Mutating a minibinder against RegX3

The target is the bacterial sensory transduction protein RegX3.

Target sequence: MGPPRVLIVEDEPNIVLSLEFLMKKAGLETEVVRDGRAALARLDGEPADVVILDLMLPGVDGFEILRELRSRPGWSQTRVVVLTARGRQNERERGLELGADDYVTKPFSTRELLERVKALLAGGADG

Starting minibinder: SRRRRFRALDLEDLEDLEDLDPEKAEEFARVLKREGAAGFARRSVAAARASGDERSLYYFFYYLYYYYYGRDEPVRFSDRTMVRLVRIVLA

All structures and effects described here are computational predictions, and none has been confirmed by experiment.

The first variant carries Tyr63Asn, in helix 4 of the binder, and gives a predicted gain. The tyrosine lies against target Ile15, Phe108 and Thr110. The smaller asparagine stays beside Thr110 and forms a hydrogen bond with target Ser18, while the binder shifts and its Tyr66 loses its packing against target Ser109. A compact polar group probably suits this hydroxyl-bearing patch better than a bulky ring, though the shift may also contribute. This variant becomes the incumbent, the design on which further mutations are made.

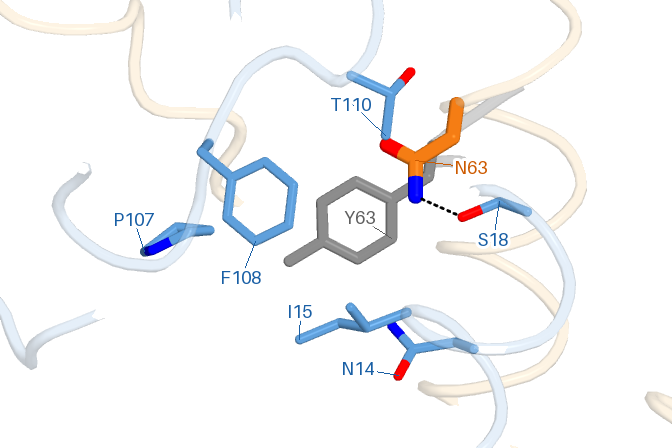
Tyr63Asn, with the old side chain in gray, the new one in orange, and target residues including Ile15, Ser18, Phe108 and Thr110 in blue. Each close-up shows one of several predicted models, with close polar atoms joined by dashes; the text follows the consensus of the predictions, so the two can differ.

Arg5Lys, in a loop near the binder's N terminus, leaves predicted affinity about the same. Neither side chain holds a steady contact with the target. Elsewhere, binder Ser44 and Ser56 gain hydrogen bonds to target Asn14, while binder Glu35 and Tyr59 lose their packing on target Phe21 and Asn14, respectively. These changes may offset each other, and Arg5 stays.

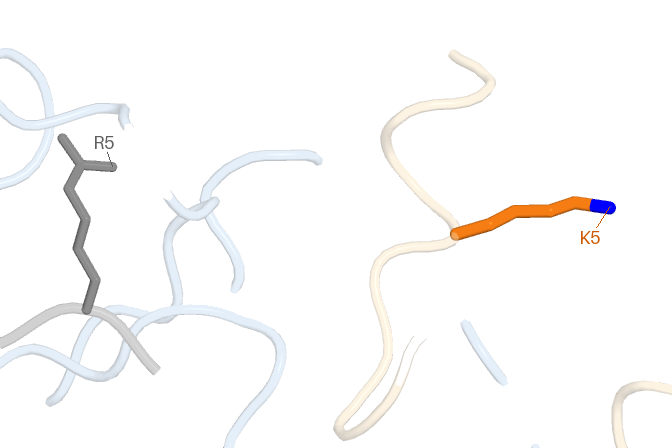
Arg5Lys, with no target residue near enough to be drawn.

In the same loop, Phe6His makes no appreciable difference to predicted affinity. Phenylalanine rests against target Phe108, whereas histidine finds no lasting partner. The aromatic contact therefore seems to be worth little, and the incumbent is unchanged.

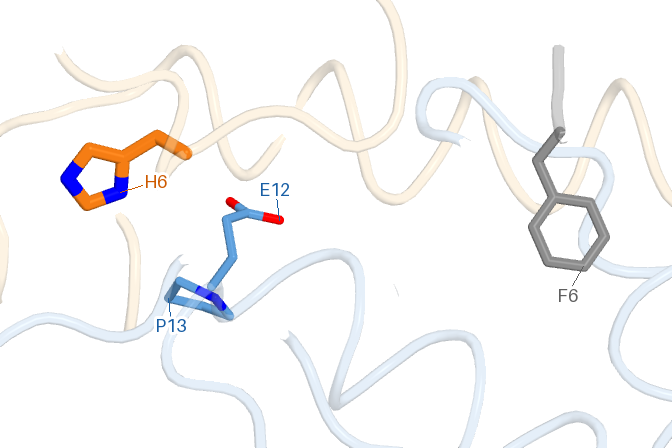
Phe6His, shown with target Glu12 and Pro13.

Leu64Phe, in helix 4, brings a large predicted loss. The leucine fits among target Ser18, Phe21 and Leu22, and with phenylalanine the binder can no longer be placed reliably on the target. Both residues are hydrophobic, so shape is the likely problem: a broad, rigid ring may not fit where a branched side chain does. Leu64 is retained.

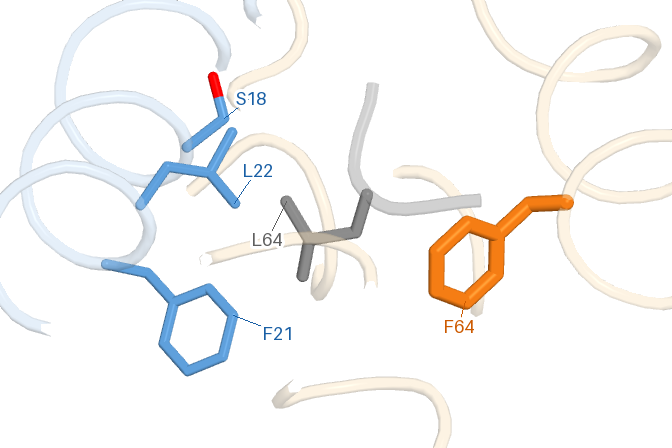
Leu64Phe overlaid on the earlier pose, with target Ser18, Phe21 and Leu22.

With Ser56Pro, also in helix 4, predicted affinity is far lower. The serine sits against target Asn14, but the proline variant yields no trustworthy complex. Proline lacks a backbone amide hydrogen and restricts backbone geometry, so it may distort this part of the helix or its approach to the target. The mutation is dropped.

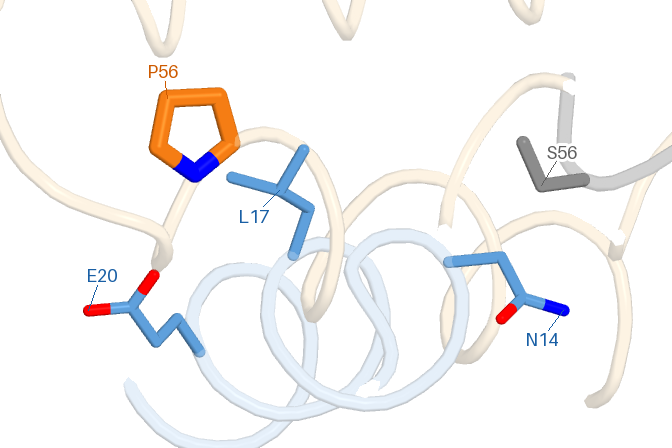
Ser56Pro overlaid on the earlier pose, with target Asn14, Leu17 and Glu20.

The loop mutation Leu9Pro is essentially neutral for predicted affinity. Leucine has no consistent contact, and proline only grazes target Pro107, although the binder's position shifts. A loop at the margin of the interface can plausibly absorb a proline more easily than a helix that meets the target. The incumbent keeps Leu9.

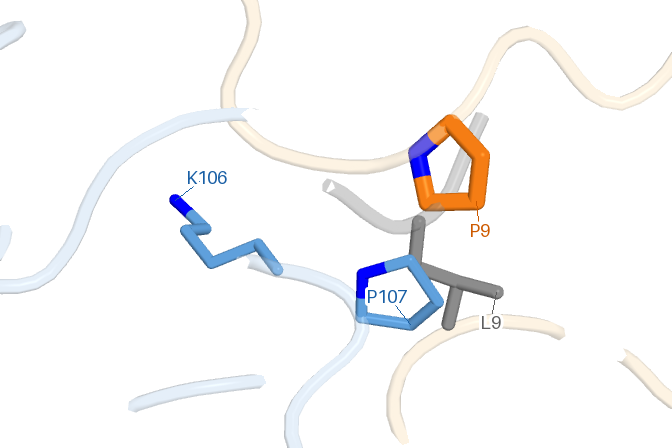
Leu9Pro, shown with target Lys106 and Pro107.

Tyr68Phe, in helix 4, produces a predicted loss. The tyrosine makes only glancing contact with target Phe21 and Arg111. Phenylalanine settles against target Phe21 and Lys25, while binder Glu35 loses its own contact with Phe21. The hydroxyl may help position the ring near these charged target residues, and the new packing appears not to make up for what is lost. Tyr68 stays.

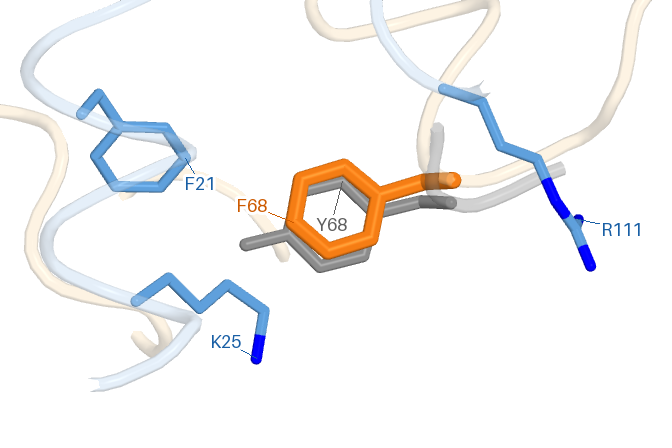
Tyr68Phe, shown with target Phe21, Lys25 and Arg111.

In helix 3, Ser44Trp lowers predicted affinity sharply. The serine just brushes target Leu17, and the tryptophan variant has no dependable placement. A light contact need not mean there is room to spare, and the large indole probably crowds the target helix or the binder's own neighboring residues. The serine is kept.

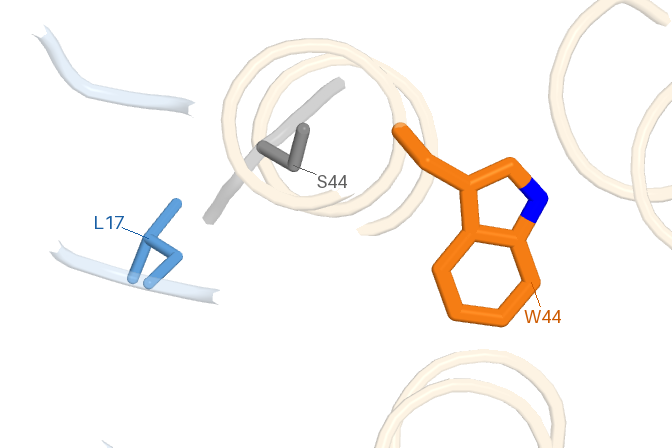
Ser44Trp overlaid on the earlier pose, with target Leu17.

Predicted affinity holds about level with Asp10Asn, in the binder's N-terminal loop. Neither residue engages the target steadily, which probably explains why removing the negative charge matters so little. The incumbent stands.

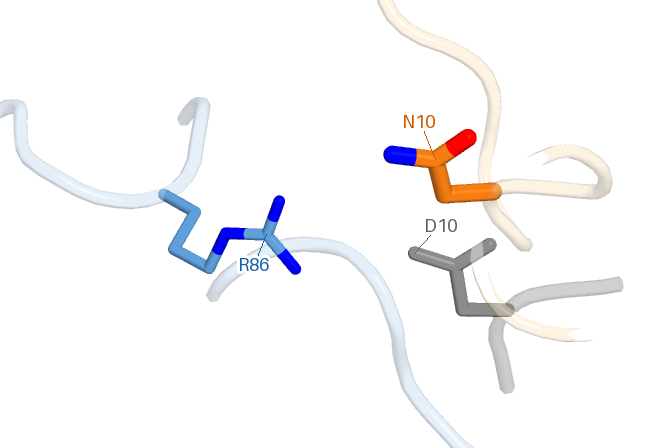
Asp10Asn, shown with target Arg86.

Tyr68Glu returns to helix 4 and gives a large predicted loss. In place of tyrosine's light contacts with target Phe21 and Arg111, there is no credible bound arrangement to inspect. Glutamate might look like a partner for that arginine, but it also replaces an aromatic ring with a charge beside Phe21. Together with Tyr68Phe, this suggests that both ring and hydroxyl are useful, and the tyrosine remains.

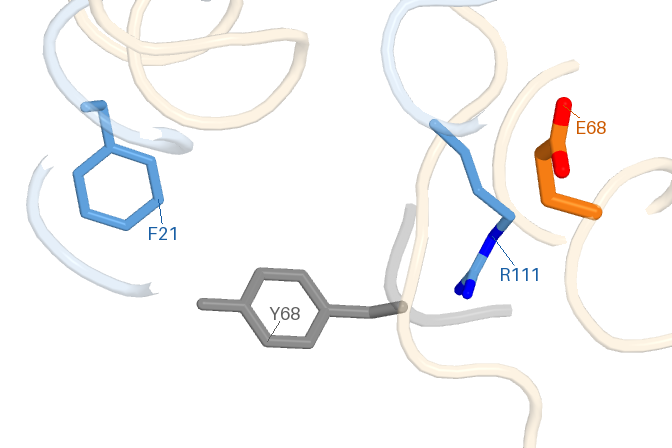
Tyr68Glu overlaid on the earlier pose, with target Phe21 and Arg111.

At the neighboring helix position, Tyr67Phe makes predicted affinity much lower. The tyrosine lies against target Leu22 and Arg111 and has a backbone hydrogen bond to the arginine. Removing just its hydroxyl leaves the binder's placement uncertain. The contacts do not explain so large an effect, since phenylalanine retains both ring and backbone. Tyr67 is kept.

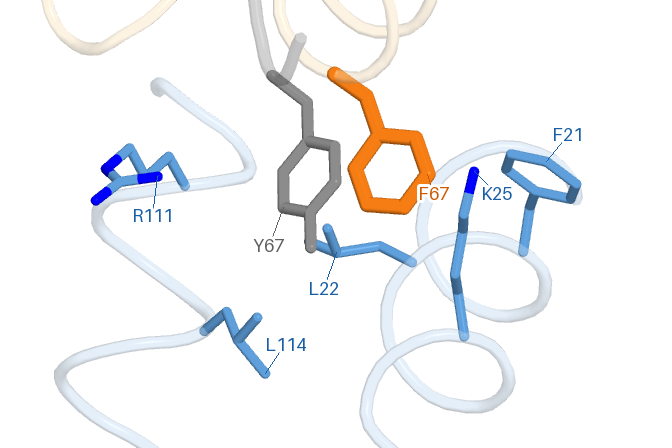
Tyr67Phe, shown with target residues including Leu22, Arg111 and Leu114.

Phe6Asp, in the N-terminal loop, yields neither a clear predicted gain nor a loss. The contact with target Phe108 gives way to one with target Ala85, and binder Arg71 comes to rest on target Ser109. Phenylalanine, histidine and aspartate all fare alike here, so position 6 appears to contribute little. The mutation is not carried forward.

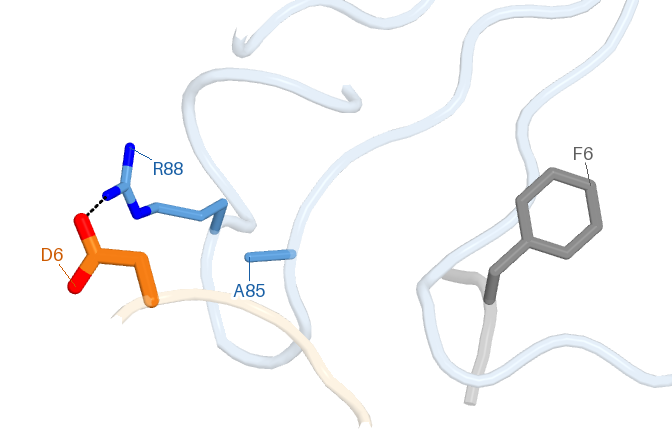
Phe6Asp, shown with target Ala85 and Arg88.

With Tyr66Asp, in helix 4, predicted affinity is higher. In the incumbent, the tyrosine merely skims target Arg111. Aspartate forms hydrogen bonds with target Ser109 and Thr110, including the threonine's backbone. These residues lie where a target loop enters a helix, and the hydroxyls and exposed backbone amides at such a site are natural partners for a carboxylate. That match likely accounts for the gain, and the variant, which also carries Asn63, becomes the incumbent.

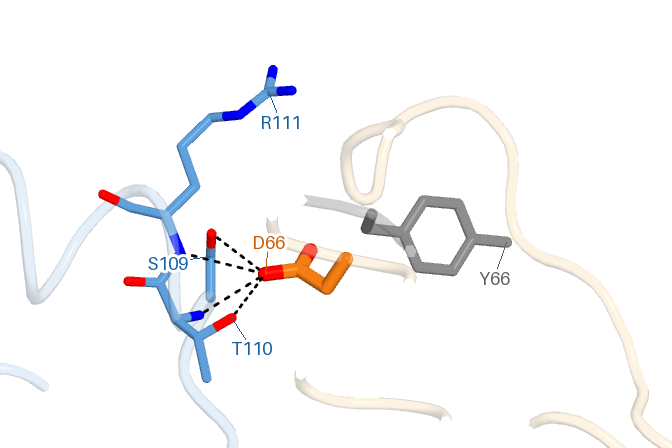
Tyr66Asp, shown with target Ser109, Thr110 and Arg111.

Ser56Asp, earlier in the same helix, brings a predicted gain. In the current incumbent the serine only lightly touches target Pro13 and Asn14, whereas aspartate packs against Pro13. That proline lies at the start of a target helix, where a negative charge is often favorable, and aspartate avoids the backbone constraint of Ser56Pro. No new hydrogen bond or salt bridge appears, so this explanation is tentative. Asp56 joins Asn63 and Asp66 in the incumbent.

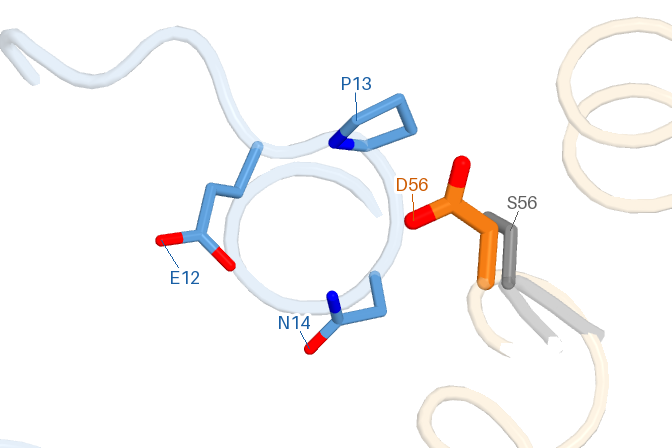
Ser56Asp, shown with target Glu12, Pro13 and Asn14.

Phe40Gly, in helix 3, causes a steep predicted loss. The phenylalanine covers target Glu20 and Phe21, while glycine manages only a faint contact with target Leu17. Binder Arg43 is no longer close to the like-charged target Arg34, but any relief seems small beside the lost packing. Glycine's flexibility may also weaken the helix. Phe40 remains in place.

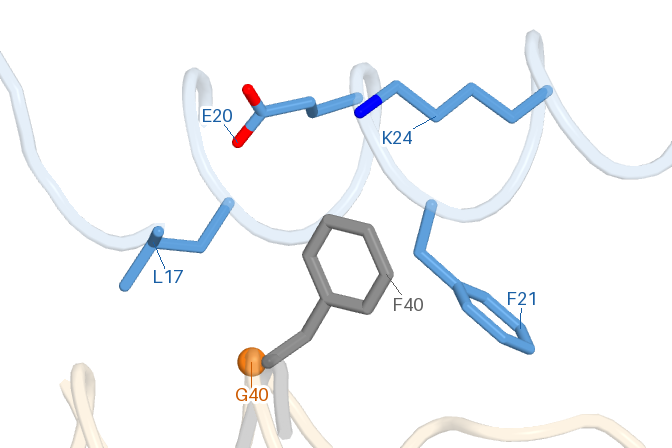
Phe40Gly, shown with target Leu17, Glu20, Phe21 and Lys24.

For Gly36Trp, in the loop between binder helices 2 and 3, predicted affinity is far lower. Glycine lies just within reach of target Phe21, and with tryptophan no convincing complex emerges. This tight turn may need glycine's backbone freedom, or it may simply lack space for a large ring. The mutation is set aside.

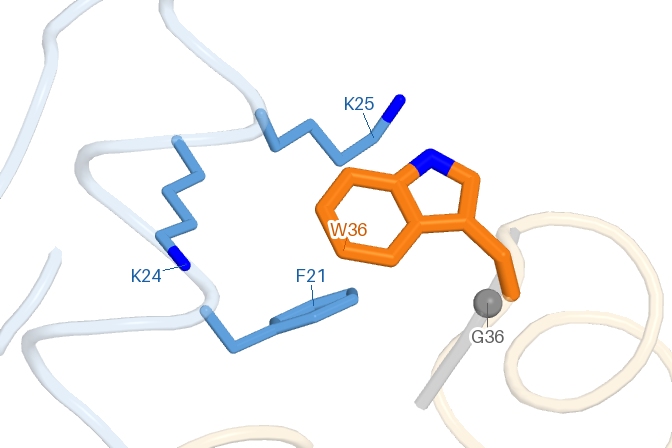
Gly36Trp overlaid on the earlier pose, with target Phe21, Lys24 and Lys25.

The best design overall combines Ser56Asp, Tyr63Asn and Tyr66Asp. Its predicted affinity is far higher than that of the starting minibinder, and its interface is modelled with confidence.

Final sequence: SRRRRFRALDLEDLEDLEDLDPEKAEEFARVLKREGAAGFARRSVAAARASGDERDLYYFFYNLYDYYYGRDEPVRFSDRTMVRLVRIVLA

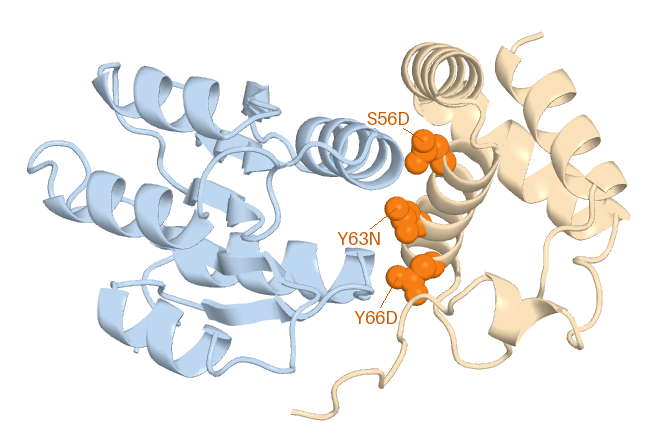
The whole final complex, with the target in pale blue, the binder in pale orange, and binder Asp56, Asn63 and Asp66 as orange spheres.

Against RegX3, the predictions favor a binder that covers the patch around target Leu17, Phe21 and Leu22 with closely fitted hydrophobic side chains from helices 3 and 4. In this scaffold that means an aromatic ring at position 40, leucine at 64, and tyrosines with their hydroxyls intact at 67 and 68. Binder Phe60 adds packing, and salt bridges link binder Glu35 to target Lys25 and binder Arg43 to target Glu20, though no variant tests those residues directly.

Around that patch, the predictions favor short polar side chains: asparagine at binder position 63 to hydrogen bond with target Asn14 and Ser18, aspartate at 66 to engage target Ser109 and Thr110, and aspartate at 56 beside target Pro13. They disfavor added bulk at binder positions 36, 44 and 64, proline at 56, glycine at 40, phenylalanine at 67 or 68, and glutamate at 68. The mutations tried at loop positions 5, 6, 9 and 10 hardly move predicted affinity, which appears to rest mainly on how well the binder's helices match the target in shape and hydrogen bonding.